The target is a PqqD family protein from Bacteroides.

Target sequence: MKIDFRNIQVKDIEGNNSTVDIAKMLGNAIYQKTADLGELELAQQIYKNGEVELSTNQAERIKEYVRTNFVAVVQIAVNEALSVE

Starting minibinder sequence: SLSLSEQIERAVSRIRRKAERKGNKAILRKLNLIIAALRPFSDQETGKAIELEILEKIEKELDSQ

A model of the two together, with the target as the first chain:
């Protein structure tokens, strides 16, 4: 699945969308915390490019990093962006 | 020379003032979301540099309107 972390659509309480760029902060957070060399490479791709292709396992790992490092409205936005329709 | 923290504060104040003058509520909401989402994760200089870069992009977007 493809996602661009420079263009995350975050909704406020009234339903208004804002485009939020979390790419560099997310990439940095994964880079500092991961024990997995594959995730280190993914973190660099997110940091540098914002747009990445993710496996299902990578998407689940990213949801966990977002859950533990970002506020709830960003968590909801990323969970929605990574949802399989 | 200004510290990154001082540059961030000046950028936030400048963006907020411009957005208020233009009536651009969307930029104000984005600014508030960015501040809330990024500031708790600012480690030392790396996090501050990232925040400043994002603020500069927001200001460029605002200035193009």
């Amino acid at each position: 699945m493809k996602i661009d972390f420079r263009n995350i659509q975050v909704k406020d309480i009234e339903g208004n969308n804002s485009t939020v760029d979390i790419a560099k902060m997310l990439g940095n957070a994964i880079y500092q915390k991961t024990a997995d060399l594959g995730e280190l490479e993914l973190a660099q791709q997110i940091y540098k490019n914002g747009e990445v292709e993710l496996s299902t396992n990578q998407a689940e790992r990213i949801k966990e990093y977002v859950r533990t490092n970002f506020v709830a409205v960003v968590q909801i936005a990323v969970n929605e962006a990574l949802s399989v329709e | 020379s200004l510290s990154l923290s001082e540059q961030i504060e000046r950028a936030v104040s400048r963006i907020r003032r411009k957005a208020e003058r233009k009536g651009n509520k969307a930029i104000l909401r984005k600014l508030n979301l960015i501040i809330a989402a990024l500031r708790p994760f600012s480690d030392q200089e790396t996090g501050k540099a990232i925040e400043l870069e994002i603020l500069e992009k927001i200001e460029k977007e605002l200035d193009s309107q």

Every structure and effect described here comes from a computer model's assessment of the interface, not from measurement.

For this binder, swapping isoleucine 34 to glutamate is predicted to help binding. The starting design has no reliable pose, but now Glu34, on the binder's second helix, rests against target Val20 and hydrogen bonds to the backbone of Asp21. That bond may help position the helix. This candidate becomes the reference, the design that further swaps build on.

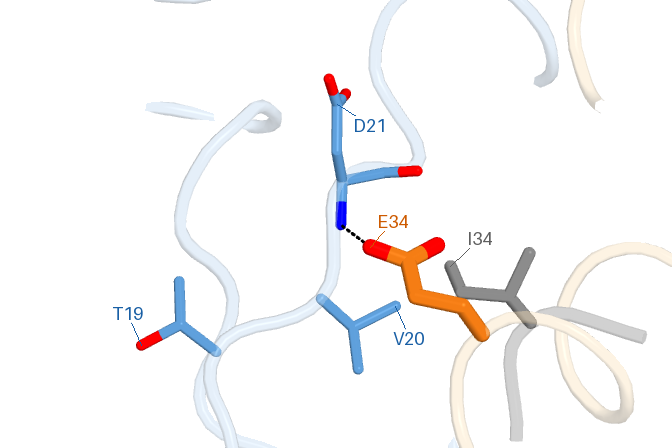
Isoleucine 34 to glutamate, with the old side chain gray, the new one orange, and target Thr19, Val20 and Asp21 blue. Each close-up shows one of several predicted models, with close polar atoms joined by dashes; some don't hold up in repeat predictions, and the text doesn't count them.

Predicted affinity with isoleucine 50 to glutamate is severely compromised. Ile50, on the binder's third helix, lies against target Lys24 and Met25, and with glutamate the model cannot place the binder reliably. A charged group probably suits this greasy contact poorly, so isoleucine stays.

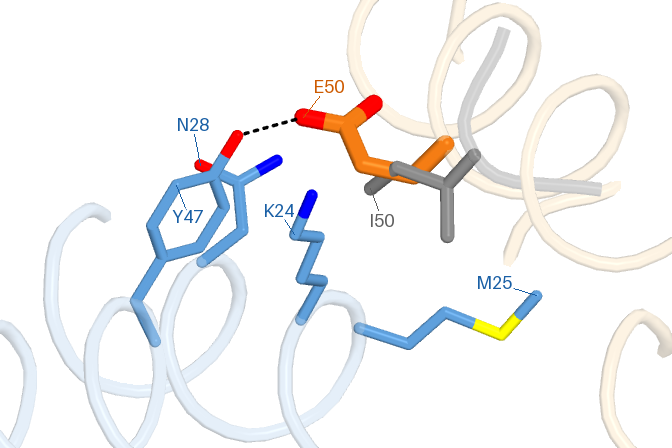
Isoleucine 50 to glutamate, near target Lys24, Met25, Asn28 and Tyr47.

Swap glutamate 53 to lysine and what you get is a decline in predicted binding. On the third helix, binder Glu53 forms a salt bridge with target Lys24. Lysine still touches that residue but pairs two positive charges, the likely reason for the loss. The reference keeps glutamate.

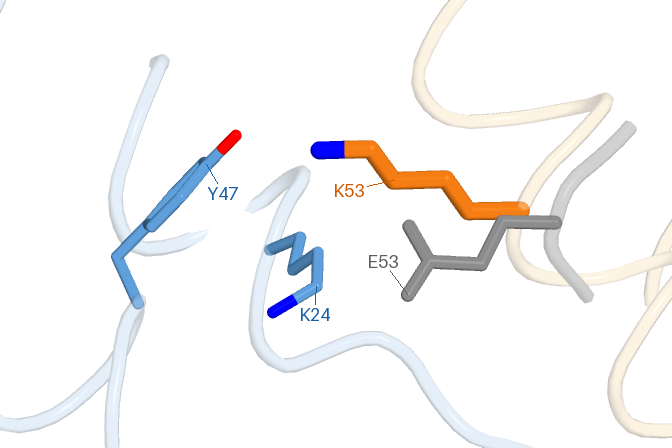
Glutamate 53 to lysine, beside target Lys24 and Tyr47.

Changing threonine 46 to isoleucine helps modelled binding. The threonine, on the third helix, only grazes target Asn28, while the larger isoleucine packs against it. Binder Phe41 also gains contact with target Ala29, and binder Gln44 hydrogen bonds to target Gln32, suggesting a closer fit across this region. Ile46 is carried forward.

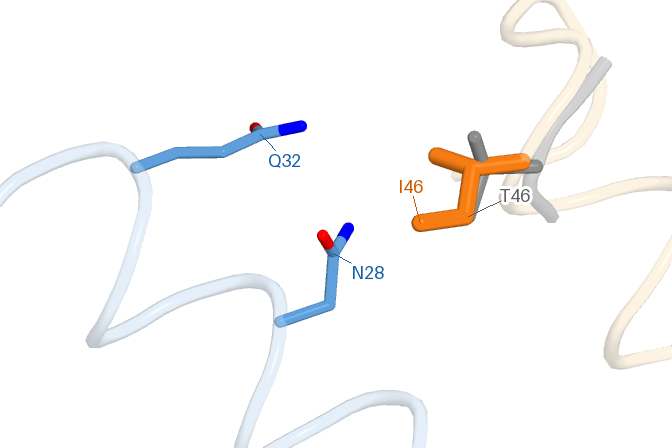
Threonine 46 to isoleucine, with target Asn28 and Gln32.

With alanine 37 to isoleucine and glycine 47 to serine, predicted affinity is greatly improved. On the second helix, binder Ala37 only skims a hydrophobic patch, whereas Ile37 settles onto target Val20, Phe70 and Val74. On the third, Ser47 meets target Met25, which glycine scarcely reached.

Filling these spaces seems to outweigh the contacts that binder Pro40 and Phe41 lose with target Val71 and Ala29, respectively. Both swaps join the reference, though their contributions cannot be separated.

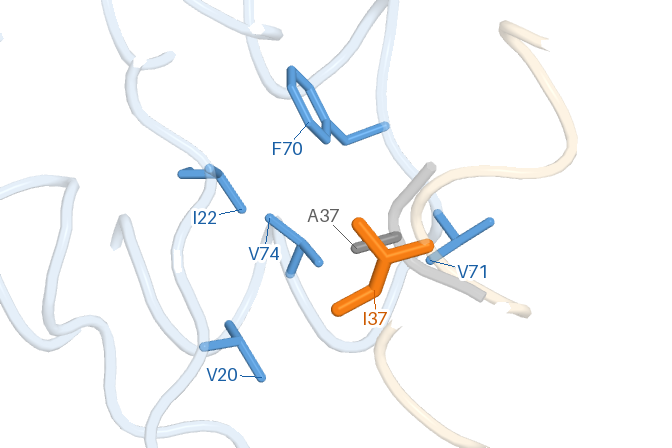
Alanine 37 to isoleucine, among target Val20, Ile22, Phe70, Val71 and Val74.

Change glutamate 34 to lysine and you get a steep decline in computed binding. Lysine keeps both the contact with target Val20 and the hydrogen bond to Asp21's backbone. However, binder Lys30 loses its bond to the backbone of target Thr19, and binder Ile37 leaves target Phe70. The cost may lie in how the whole helix sits, and the swap is dropped.

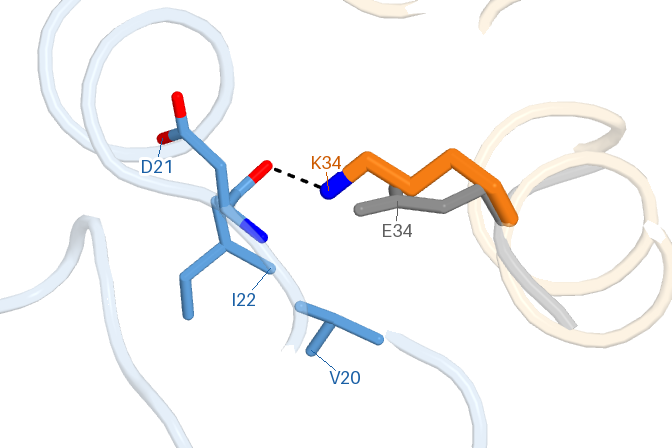
Glutamate 34 to lysine, near target Val20, Asp21 and Ile22.

For this binder, arginine 29 to tyrosine plus lysine 30 to tyrosine is expected to hinder binding severely. In the reference, these second-helix residues reach target strands: Arg29 touches target Asn16, and Lys30 bonds to target Thr19's backbone. With the tyrosines, no dependable pose emerges. Rigid rings may be poor substitutes for flexible, charged chains here, and neither is kept.

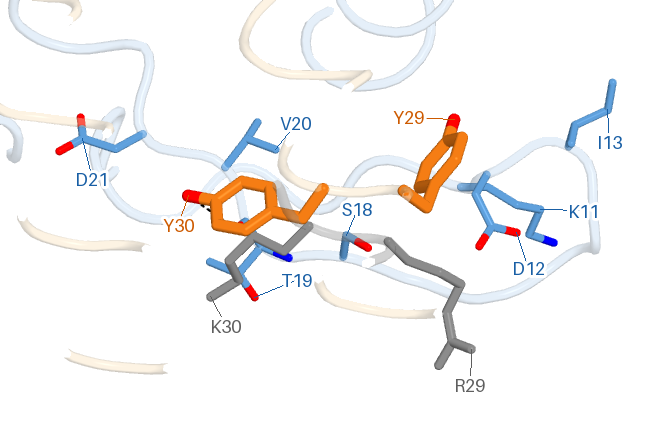
Arginine 29 and lysine 30 to tyrosine, near target residues including Asp12, Ser18 and Thr19.

Modelled affinity with proline 40 to tyrosine is much lower. The proline, on the second helix, only brushes target Asn69 and Val71, while tyrosine presses against both and against Phe70. These added contacts do not explain the loss. Proline remains.

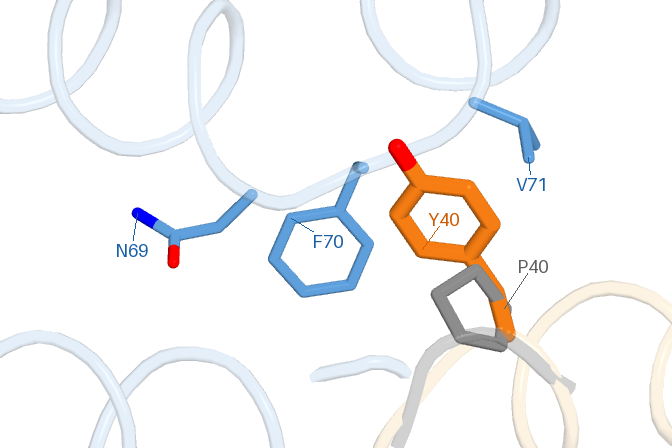
Proline 40 to tyrosine, beside target Asn69, Phe70 and Val71.

Swap lysine 30 to glutamine and predicted binding declines. Both residues hydrogen bond to the backbone of target Thr19, so that contact cannot account for the difference. Lysine's charge or longer reach may matter, and the reference retains it.

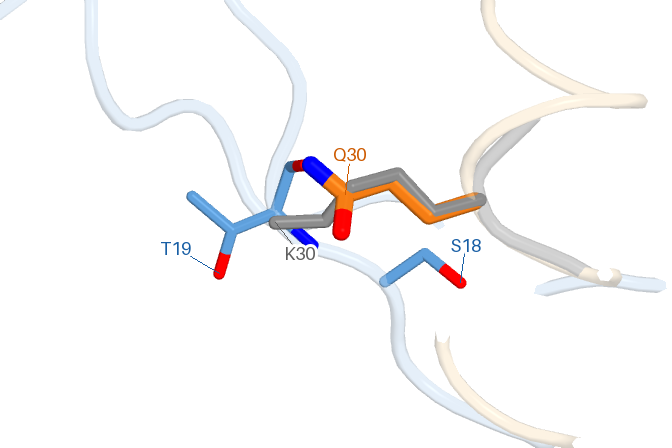
Lysine 30 to glutamine, with target Ser18 and Thr19.

Pairing glutamate 34 to phenylalanine with isoleucine 46 to phenylalanine greatly hinders modelled binding. Binder Phe34 gives up target Val20 and the bond to Asp21, while binder Phe46 still meets target Asn28. Elsewhere, binder Pro40 gains target Val71, but Ile37 loses target Phe70 and Gln44 its bond to target Gln32. Either ring could be too bulky, and both are discarded.

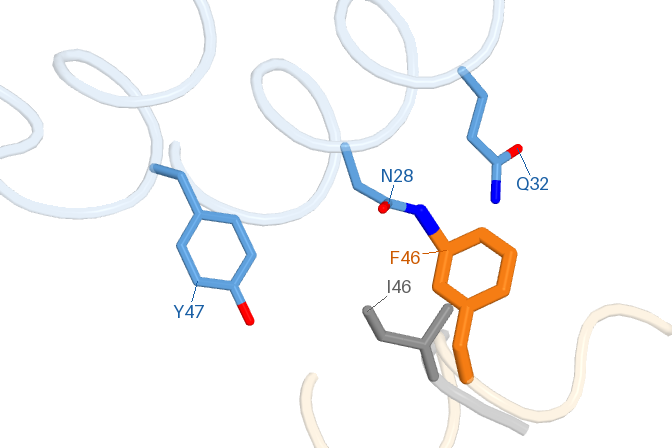
Isoleucine 46 to phenylalanine, near target Asn28, Gln32 and Tyr47.

Expected affinity for glutamate 34 to leucine with glutamate 53 to leucine is badly compromised. The binder no longer has a trustworthy pose. Leucine's side chain can supply neither the hydrogen bond to target Asp21 nor the salt bridge to target Lys24, though which swap matters more is unclear. The reference is unchanged.

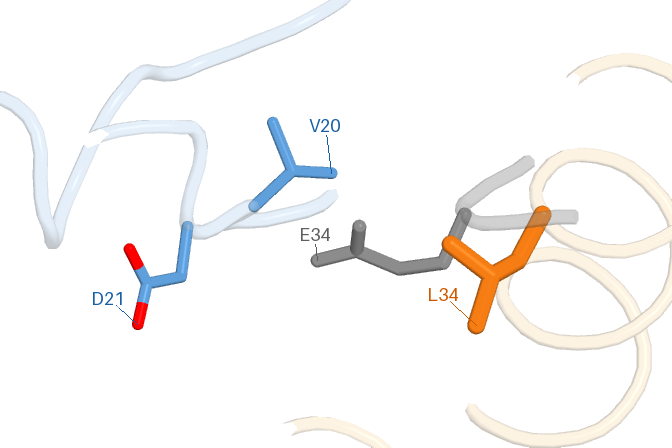
Glutamate 34 to leucine, overlaid on the reference's pose beside target Val20 and Asp21.

Introduce leucine 33 to serine with isoleucine 37 to valine and you get a sharp fall in predicted binding. On the second helix, binder Leu33 sits against target Val10 and Val20, which serine hardly reaches. Binder Val37 keeps isoleucine's partners, and Pro40 gains target Val71. The smaller side chains probably cover less of the hydrophobic patch, and neither is adopted.

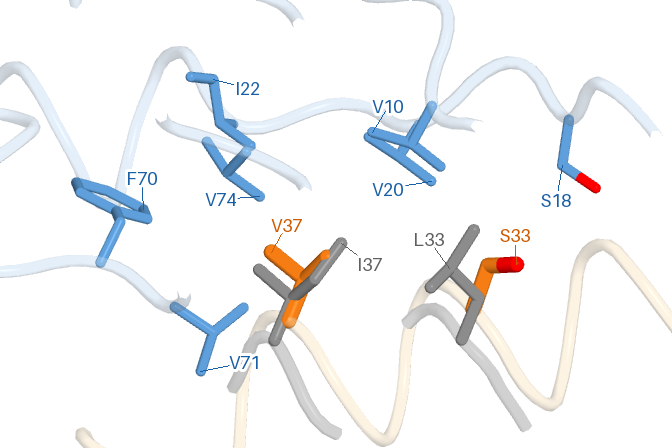
Leucine 33 to serine and isoleucine 37 to valine, around target Val10, Val20, Phe70 and Val74.

For this binder, glutamate 34 to valine with isoleucine 54 to asparagine is predicted to help binding. Binder Val34 stays against target Val20 without bonding to Asp21, so that hydrogen bond appears dispensable here. Asn54, on the binder's third helix, only grazes target Asp21, as isoleucine did. Binder Ile37 now also reaches target Val10, hinting at a snugger fit. Neither swap can take sole credit, and both enter the reference.

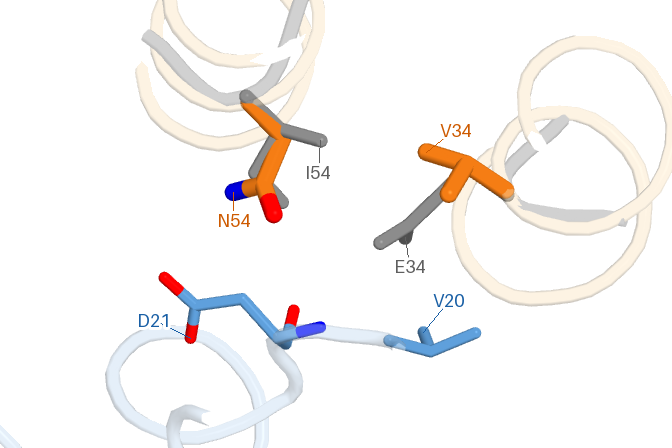
Glutamate 34 to valine and isoleucine 54 to asparagine, with target Val20 and Asp21.

Computed affinity with glutamate 51 to tryptophan is reduced. At this third-helix position, both side chains make only glancing contact with target Met25. The large ring thus adds no real packing, while binder Ile37 loses target Val10, which may contribute to the decline. Glutamate stays.

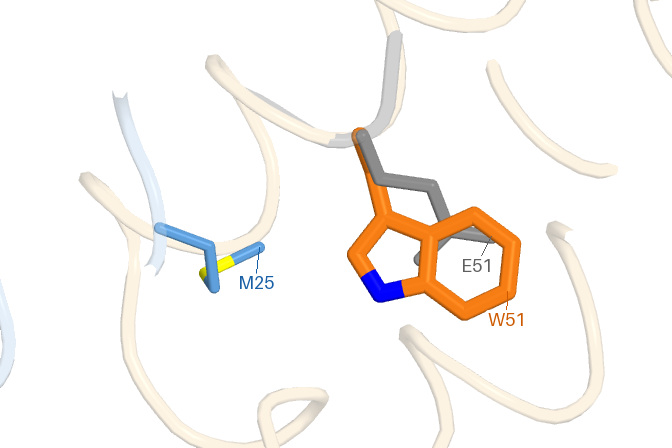
Glutamate 51 to tryptophan, near target Met25.

Combine phenylalanine 41 to tyrosine with isoleucine 50 to phenylalanine and you get a large decline in modelled binding. Binder Tyr41, on the second helix, keeps target Met25, Asn69 and Phe70 and adds hydrogen bonds to the backbone of the latter two. Binder Phe50 extends its contacts from target Lys24 and Met25 to Asn28 and Tyr47.

Meanwhile, binder Lys30 trades its bond to target Thr19 for contact with Ser18, Ile37 loses target Phe70, and Ile46 loses target Asn28. The added bulk may unseat these neighbours, and the candidate is set aside.

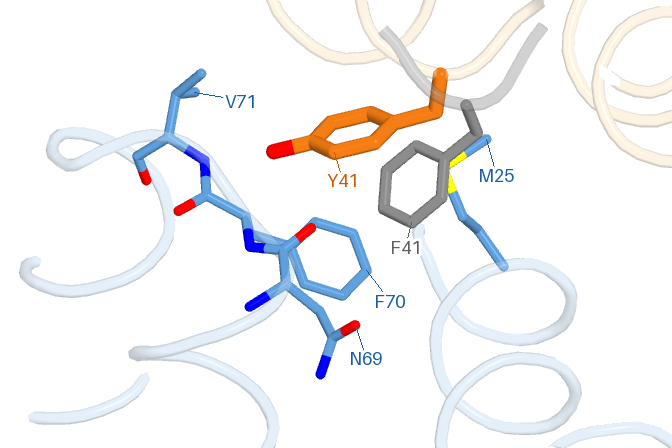
Phenylalanine 41 to tyrosine, among target Met25, Asn69, Phe70 and Val71.

Swapping serine 47 to alanine and isoleucine 50 to leucine hinders predicted binding. Both positions still touch target Met25, and position 50 keeps target Lys24, but binder Leu33 loses target Val20. Even conservative swaps may alter how the helices sit. Neither is carried forward.

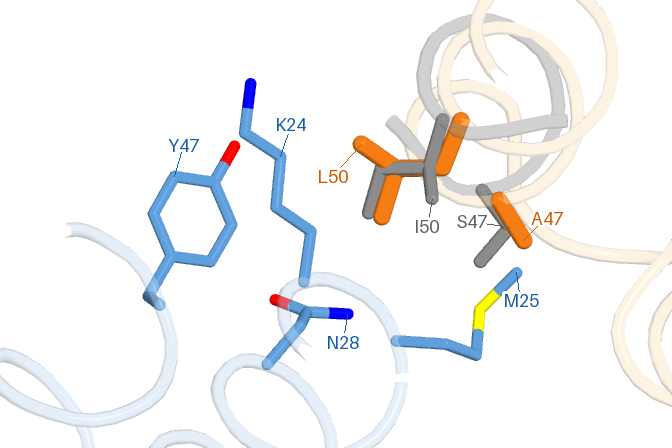
Serine 47 to alanine and isoleucine 50 to leucine, near target Lys24, Met25, Asn28 and Tyr47.

The best design overall is the reference carrying Val34, Ile37, Ile46, Ser47 and Asn54. It has a confidently modelled interface and is predicted to bind far better than the start.

Final sequence: SLSLSEQIERAVSRIRRKAERKGNKAILRKLNLVIAILRPFSDQEISKAIELENLEKIEKELDSQ

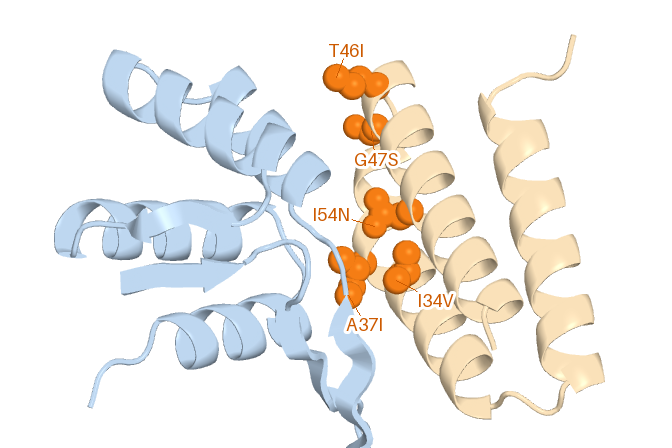
The final complex, with the target pale blue, the binder pale orange, and side chains that differ from the start as orange spheres.

Against this target, the predictions favor a well-fitted hydrophobic face on the binder's second helix. Leu33, Val34 and Ile37 cover the patch formed by target Val10, Val20, Phe70 and Val74. Binder Leu38 and Phe41 meet target Met25, with the ring also reaching target Asn69 and Phe70. On the third helix, they favor branched hydrophobic residues at 46 and 50 and a small serine at 47, facing target Lys24, Met25 and Asn28.

Around that core, the favored binder has matched polar partners: acidic Glu53 for target Lys24, basic Lys57 for target Asp21, Lys30 for target Thr19's backbone, Arg29 against target Asn16, and Gln44 for target Gln32.

The predictions argue against glutamate at 50, lysine at 34 or 53, and shrinking 33 and 37 together. They also discourage extra aromatic bulk: every candidate that adds a ring fares worse, even when that ring makes new contacts.